The target is a bacterial sulfurtransferase of the TusA family, and the binder is an antibody Fv with a heavy and a light chain. Nothing here has been made or tested: structures and binding effects alike are predictions.

Target sequence: MSEAPLAVDGELDTFGMCCPMPIYATSQKLKELAAGQVLKVSSDDPGFLKDLPAWCKQTGNPCLRIGEEESGEYVGYVCKQ

Starting design: VH: QVQLQQSRAELARPGASVKMSCKASGYNFFGMMIQWVKQRPGQALEWIGYIMPFYGKSKNNQKFKDKATLTADKSSSTAYMQLSSLTSDDSAVYYCARYFNGLAYWGQGTTLTVSS VL: DIVLTQSPAILSVTPGDSVSLSCRASQSRTNNPHWYQQRSHESPRLLITYNNNLASGIPSRFSGNGSGTDFTLNINSVETEDFGMYFCQQRIGLRLTFGGGTKLEIK

Predicted complex (target, then binder):
Amino acid sequence: MSEAPLAVDGELDTFGMCCPMPIYATSQKLKELAAGQVLKVSSDDPGFLKDLPAWCKQTGNPCLRIGEEESGEYVGYVCKQ
Amino acid sequence: QVQLQQSRAELARPGASVKMSCKASGYNFFGMMIQWVKQRPGQALEWIGYIMPFYGKSKNNQKFKDKATLTADKSSSTAYMQLSSLTSDDSAVYYCARYFNGLAYWGQGTTLTVSS
Amino acid sequence: DIVLTQSPAILSVTPGDSVSLSCRASQSRTNNPHWYQQRSHESPRLLITYNNNLASGIPSRFSGNGSGTDFTLNINSVETEDFGMYFCQQRIGLRLTFGGGTKLEIK
């Protein structure tokens, strides 16, 4: 039911962006992080739920968590590899 | 480079409906949402809702749930807002805007006057 | 629901004065506000993003700061073109909320 909070090293808000822009913005922001660091990404794009895990799998940057918040936004956590 | 051109001023009678437009030019009409904002004379900005052209999906502020209908047309790169059951309280300037790290791009506004 | 309260409602100043405009949120959030300027008979113009980032083309006399529930827009050495309305805005989830505005007027 509830999940433990993840420690985050960076945050990115992609509100107002639609496919593929949230993923592109995520890729750019991850360049600012060191290996092992975690980026929290927020999106209002329903496609984010599918696109982020797929991109993470293809690029080898683990998607540690992704889901819809009570507020209605989508939040993903990506570990920089 | 992004421009939002809104339709001209409207004059309407109570009880009628009007449909105003917001034509986008520049990049990627489908890649961003279009926000709609109301401002009555001398008053604050009030968020109406948004349309996601890629999905044809909208979300309204609860206050405008039965007042405003938001749509988009891909072929003309145009977002629309229809206001129904007009009253004098609907007299305002209505803006469309594009959210990109804040409301970075605004249309020029469409003035609606509702008079008997 | 988050309410944004801006104060003062009206601020009368002379060109050259430095001023601070307040935006207070009813609850603490991690979403930093944006600030907009609206001159008479014009559309709003984005000034500041995410509390403290100057938007493209905005003069450096504008700045933002604050945290938690208390945010401030600063204008150093007000110029004649700066008179008008100023709004703060937050995004909470999928919703946008504006403050009531501060009118900056010539004394």
């Amino acid at each position: 039911m509830s999940e433990a909070p993840l420690a985050v090293d960076g945050e990115l808000d992609t509100f107002g962006m639609c496919c593929p822009m949230p993923i592109y913005a995520t890729s750019q922001k991850l360049k600012e992080l060191a290996a092992g660091q975690v980026l929290k990404v927020s999106s209002d794009d329903p496609g984010f739920l599918k696109d982020l895990p797929a991109w993470c799998k293809q690029t080898g940057n683990p998607c540690l968590r992704i889901g819809e918040e009570e507020s209605g936004e989508y939040v993903g956590y990506v570990c920089k590899q | 480079q992004v421009q939002l051109q809104q339709s001209r001023a409207e004059l309407a009678r109570p009880g009628a409906s009007v449909k105003m437009s917001c034509k986008a030019s520049g990049y990627n009409f489908f890649g961003m949402m279009i926000q709609w904002v109301k401002q009555r004379p001398g008053q604050a900005l009030e968020w109406i809702g948004y349309i996601m052209p890629f999905y044809g999906k909208s979300k309204n502020n609860q206050k405008f749930k039965d007042k405003a209908t938001l749509t988009a047309d891909k072929s003309s790169s145009t977002a629309y807002m229809q206001l129904s059951s007009l009253t004098s309280d609907d007299s305002a300037v209505y803006y469309c805007a594009r959210y990109f790290n804040g409301l970075a791009y605004w249309g020029q506004g469409t003035t609606l006057t509702v008079s008997s | 629901d988050i309410v944004l309260t801006q104060s003062p409602a009206i601020l009368s100043v002379t060109p050259g004065d430095s001023v601070s405009l307040s935006c207070r949120a009813s609850q603490s959030r991690t979403n930093n506000p944006h600030w907009y300027q609206q001159r008479s008979h014009e559309s709003p113009r984005l000034l500041i993003t995410y509390n403290n980032n100057l938007a493209s083309g905005i003069p450096s006399r504008f700045s933002g700061n604050g945290s938690g529930t208390d945010f401030t827009l600063n204008i150093n050495s007000v110029e004649t073109e700066d008179f008008g309305m100023y709004f703060c805005q937050q995004r909470i989830g999928l919703r946008l909320t504006f403050g009531g505005g501060t009118k900056l007027e010539i004394k």

The site centers on a target loop running from Phe15 to Pro20, with Met21 just beyond it and the acidic Asp13, Asp44, Asp45 and Glu73 nearby. Numbering is sequential along each chain rather than by an antibody convention. Binder residues are marked heavy or light, and unmarked ones are the target's.

With threonine in place of heavy Phe30, in CDR-H1, the predicted outcome is a large gain in binding. The phenylalanine only grazes Cys18, the threonine only grazes Cys18 and Cys19, and light Tyr50 stops resting against Asp13. These contacts do not explain the gain. This mutant becomes the best design so far.

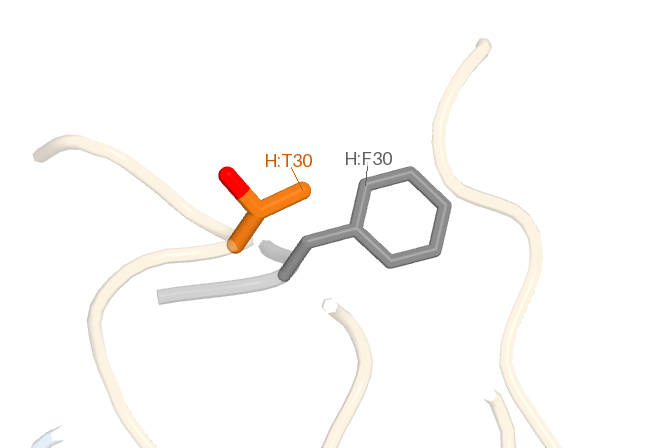
Threonine in place of heavy Phe30, with the old side chain gray and the new one orange; target residues, blue in these close-ups, are too distant to be drawn here. In every panel, a dashed line is a polar contact in that particular model; the description keeps to bonds found in a majority of the models.

My read on lysines in place of light Arg91 and light Gly93, both in CDR-L3, is a predicted loss in affinity. The arginine forms salt bridges with Asp13 and Glu73 while lying against Phe15. Its replacement keeps Asp13 and Phe15 but loses Glu73, and the other lysine meets Ser71. Arginine's broad charged tip may span the acids better, though either replacement could be responsible. Neither is kept.

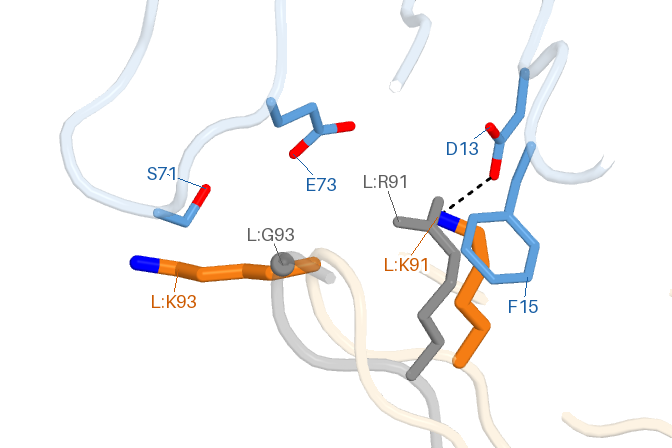
Lysines in place of light Arg91 and light Gly93, with Asp13, Phe15, Ser71 and Glu73.

For methionine in place of light Arg91, the computed verdict is a badly impaired binder. Methionine still touches Phe15 but cannot form salt bridges, and light Leu96 also loses its contact with that ring. The positive charge appears to matter, so arginine stays.

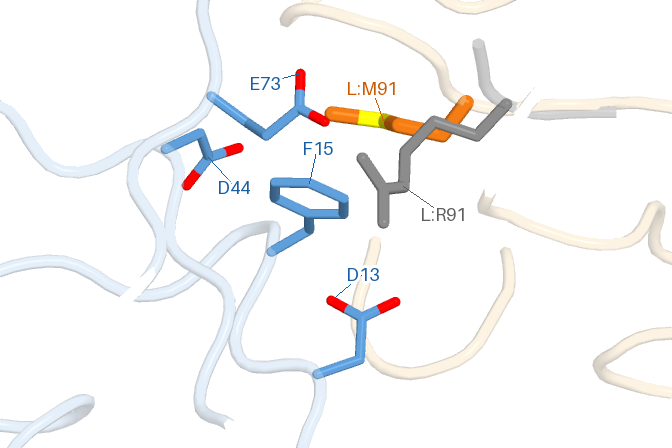
Methionine in place of light Arg91, with Asp13, Phe15, Asp44 and Glu73.

With isoleucine in place of light Leu96, in CDR-L3, affinity is expected to be about unchanged. Leucine sits against Phe15, whereas isoleucine, which branches nearer the backbone, scarcely reaches it. That contact seems to contribute little, and leucine remains.

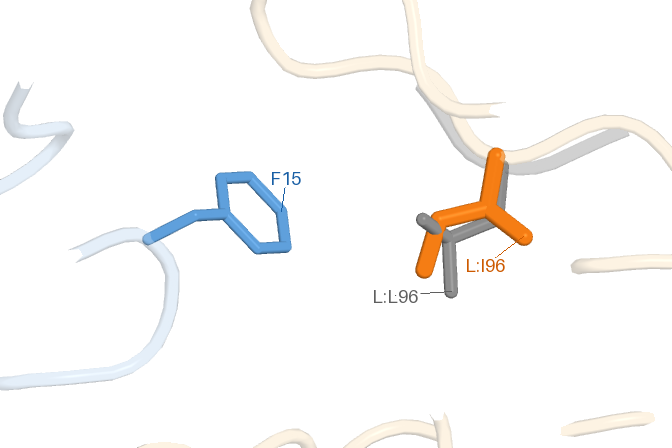
Isoleucine in place of light Leu96, with Phe15.

Serine in place of heavy Met33, in CDR-H1, makes the binder stickier in the model. The backbone hydrogen bond and packing with Gly16 persist, while methionine's contacts with Cys18 and Asp44 disappear. Heavy Tyr50 now hydrogen-bonds to Asp44, so a small polar side chain may leave useful room beside this acid. The mutant is now the best design so far.

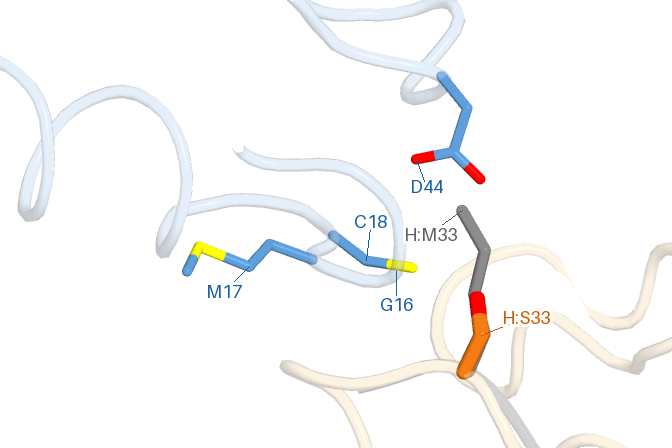
Serine in place of heavy Met33, with Gly16, Met17, Cys18 and Asp44.

Aspartate in place of heavy Tyr99, in CDR-H3, brings a large predicted loss of binding. Tyrosine lies against Phe15, but aspartate touches Gly16 instead. Light Arg91 loses its salt bridge to Asp13, heavy Tyr50 its bond to Asp44, and heavy Met32 its contact with Met17. A negative charge probably fits poorly between an aromatic ring and an acidic surface. Tyrosine stays.

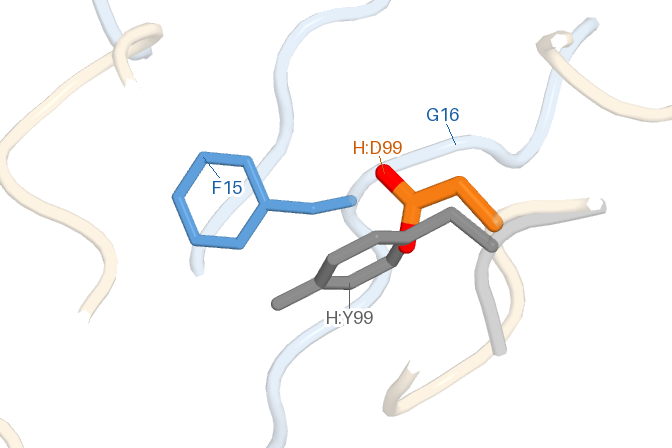
Aspartate in place of heavy Tyr99, with Phe15 and Gly16.

I read tyrosine in place of heavy Phe54, in CDR-H2, as no real difference in predicted affinity. Either ring leans on Cys19, and the added hydroxyl finds no partner on the target. Phenylalanine is retained.

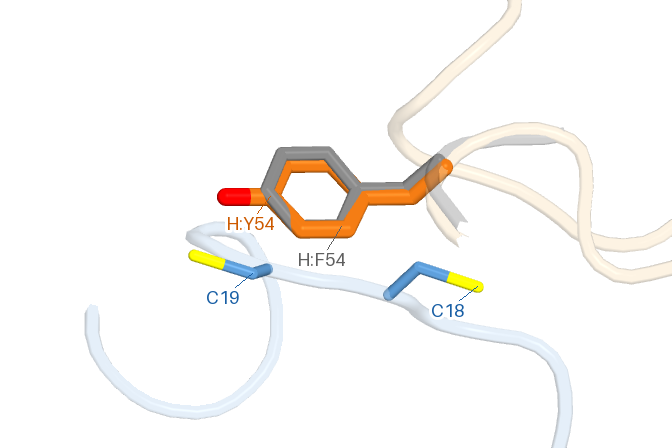
Tyrosine in place of heavy Phe54, with Cys18 and Cys19.

For tyrosine in place of heavy Ser33 together with methionine in place of light Leu96, the modelled verdict is a much poorer binder. The tyrosine keeps the Gly16 contacts, presses on Met17, Cys18 and Asp44, and hydrogen-bonds to Asp44 and the Met17 backbone. Meanwhile, heavy Tyr50 loses Asp44 and heavy Met52 loses Cys18. The new methionine touches Phe15 as leucine does. Crowding by the ring is plausible, but the pair cannot be separated, and both are dropped. More contacts need not mean a better design.

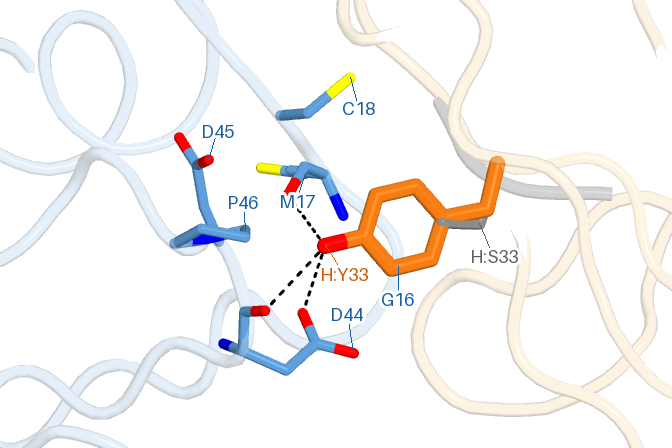
Tyrosine in place of heavy Ser33 and methionine in place of light Leu96, with Gly16 to Cys18 and Asp44 to Pro46.

Once valine is in place of heavy Gly31, in CDR-H1, computed affinity is much the same. The backbone hydrogen bond to Cys18 survives, valine reaches Met21, and heavy Phe54 picks up Cys18. There is apparently room for a side chain here, but this one brings no clear benefit and is not adopted.

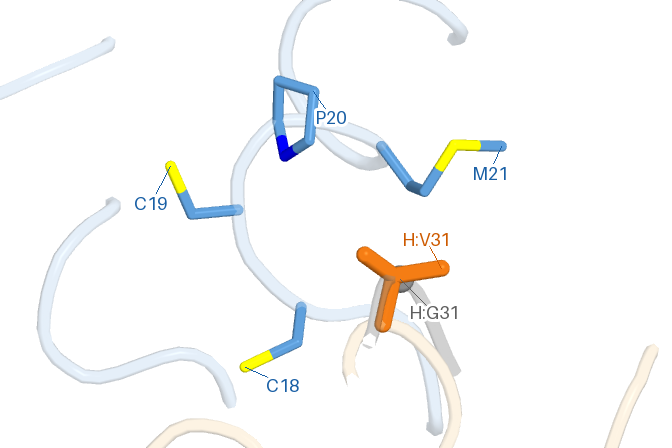
Valine in place of heavy Gly31, with Cys18, Cys19, Pro20 and Met21.

Asparagine in place of heavy Tyr99 leaves the binder less sticky in the prediction. It still touches Phe15 and adds a hydrogen bond to that residue's backbone, while light Tyr50 loses a hydrogen bond to Asp13. A short amide may cover Phe15 less well than a ring does. Tyrosine again stays.

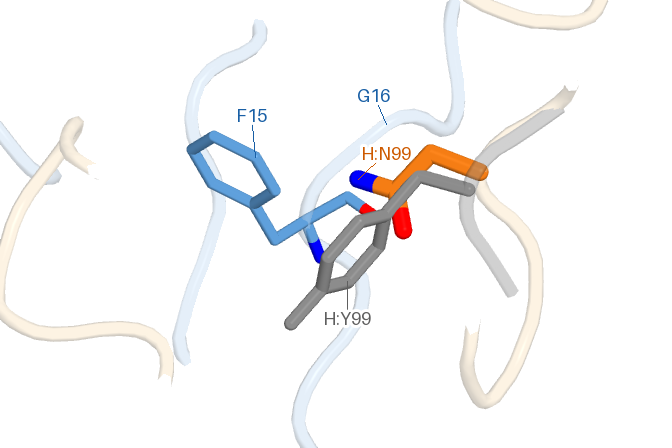
Asparagine in place of heavy Tyr99, with Phe15 and Gly16.

With isoleucine in place of heavy Gly31 and lysine in place of light Tyr50, in CDR-L2, the predicted outcome is no real change in binding. Like valine, isoleucine keeps the Cys18 backbone bond and reaches Met21. The tyrosine's hydrogen bond to Asp13 goes, and lysine makes no lasting target contact despite its complementary charge. Neither replacement is carried forward.

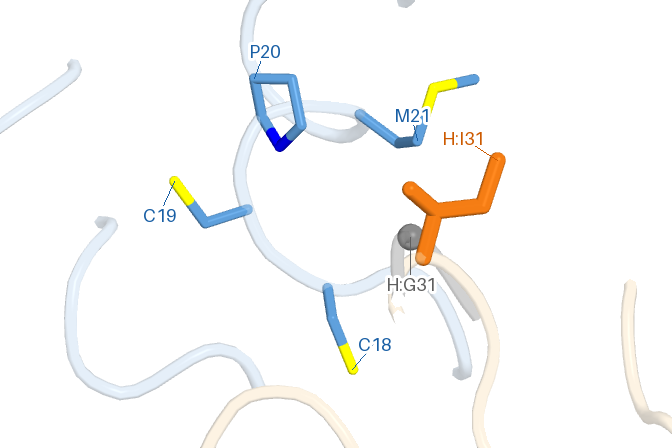
Isoleucine in place of heavy Gly31 and lysine in place of light Tyr50, with Cys18, Cys19, Pro20 and Met21.

My reading of glutamine in place of heavy Tyr99 is that predicted affinity holds about level. Glutamine lies against both Phe15 and Gly16. Beside the aspartate and asparagine results, this suggests that reach and neutrality matter more than an aromatic ring. Among other shifts, heavy Tyr50 loses its bond to Asp44, so that bond seems dispensable. The best design so far keeps tyrosine.

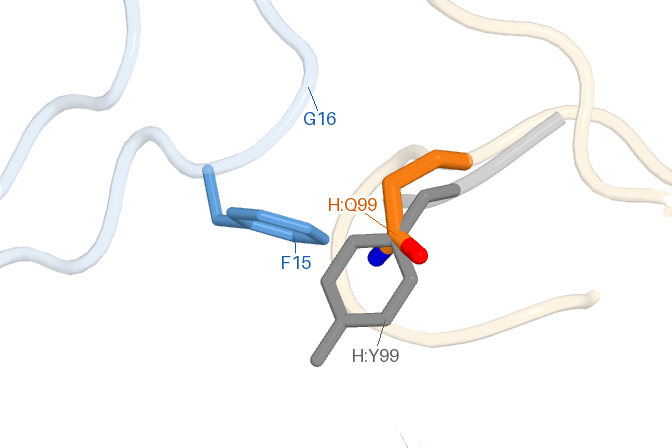
Glutamine in place of heavy Tyr99, with Phe15 and Gly16.

For histidine in place of heavy Met52, in CDR-H2, with threonine in place of light Leu94, in CDR-L3, the computed verdict is a weaker binder. Histidine keeps Cys18, touches Gly16 and hydrogen-bonds to Asp44, but gives up Pro46. Threonine trades leucine's contacts with Asp44 and Gly72 for Phe15, and heavy Tyr55 loses its bond to the Gly47 backbone. Lost nonpolar packing may outweigh the new bond, though neither replacement can be blamed alone. Both are set aside.

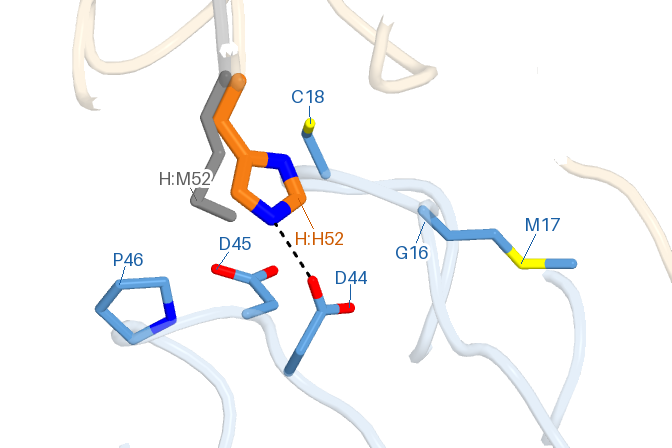
Histidine in place of heavy Met52 and threonine in place of light Leu94, with Gly16 to Cys18 and Asp44 to Pro46.

Once phenylalanines are in place of heavy Gly31 and heavy Met32, affinity is expected to be higher. Heavy Phe31 keeps the Cys18 backbone bond and covers Pro20 and Met21, while heavy Phe32 holds on to Met17 and adds Met21. Broad rings suit such a nonpolar patch and may cover it more fully than valine or isoleucine at heavy position 31, but the credit belongs to the pair. This mutant becomes the best design so far.

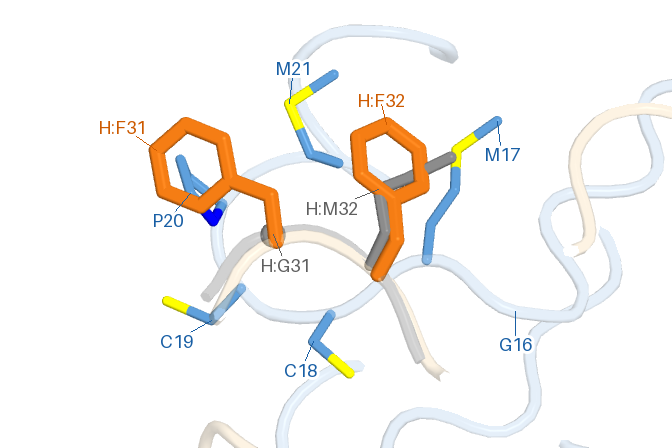
Phenylalanines in place of heavy Gly31 and heavy Met32, with the target stretch from Gly16 to Met21.

Asparagine in place of light Tyr50 makes the modelled binder no more or less sticky. Tyrosine touches and hydrogen-bonds to Asp13, whereas asparagine has no stable contact with the target. As the lysine mutant also suggests, this interaction seems optional. Tyrosine remains.

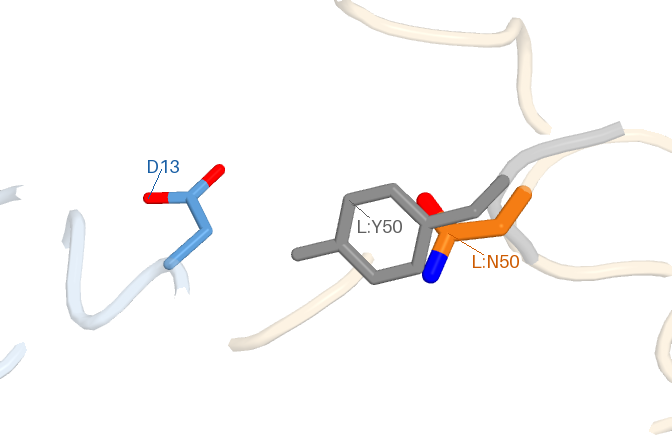
Asparagine in place of light Tyr50, with Asp13.

The best design overall carries heavy Thr30, Phe31, Phe32 and Ser33, all in CDR-H1, with the light chain unchanged. It is predicted to bind far better than the starting design, and its interface is modelled with confidence.

Final design: VH: QVQLQQSRAELARPGASVKMSCKASGYNFTFFSIQWVKQRPGQALEWIGYIMPFYGKSKNNQKFKDKATLTADKSSSTAYMQLSSLTSDDSAVYYCARYFNGLAYWGQGTTLTVSS VL: DIVLTQSPAILSVTPGDSVSLSCRASQSRTNNPHWYQQRSHESPRLLITYNNNLASGIPSRFSGNGSGTDFTLNINSVETEDFGMYFCQQRIGLRLTFGGGTKLEIK

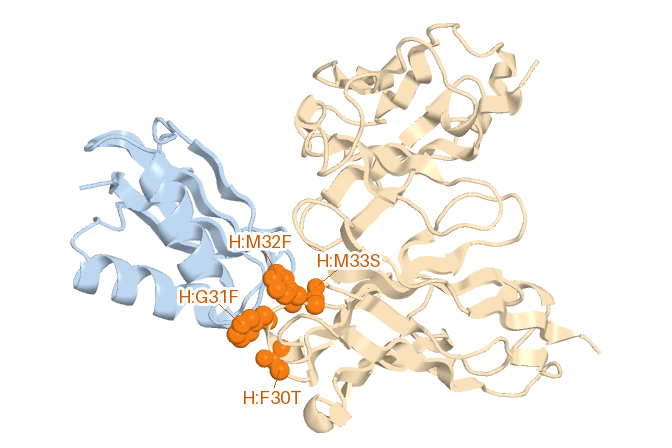
The final complex, with the target pale blue, the binder pale orange and side chains that differ from the start as orange spheres.

For this target, the predictions favor a CDR-H1 whose backbone bonds to Gly16 and Cys18, with threonine at heavy 30, paired aromatic rings at heavy 31 and 32 over Met17, Pro20 and Met21, and a small serine at heavy 33. They favor arginine at light 91 to bridge Asp13 and Glu73, and a long neutral side chain, tyrosine or glutamine, at heavy 99 against Phe15. Heavy Tyr55, which bonds to Asp45 and the Gly47 backbone, is present throughout but never varied. Heavy 54, light 50 and light 96 tolerate the single replacements tried.

The predictions most clearly disfavor removing the charge at light 91 and putting a short side chain, especially an acidic one, at heavy 99. Less certainly, since the evidence comes from paired replacements, they argue against a bulky ring at heavy 33 and polar substitutes for heavy Met52 and light Leu94.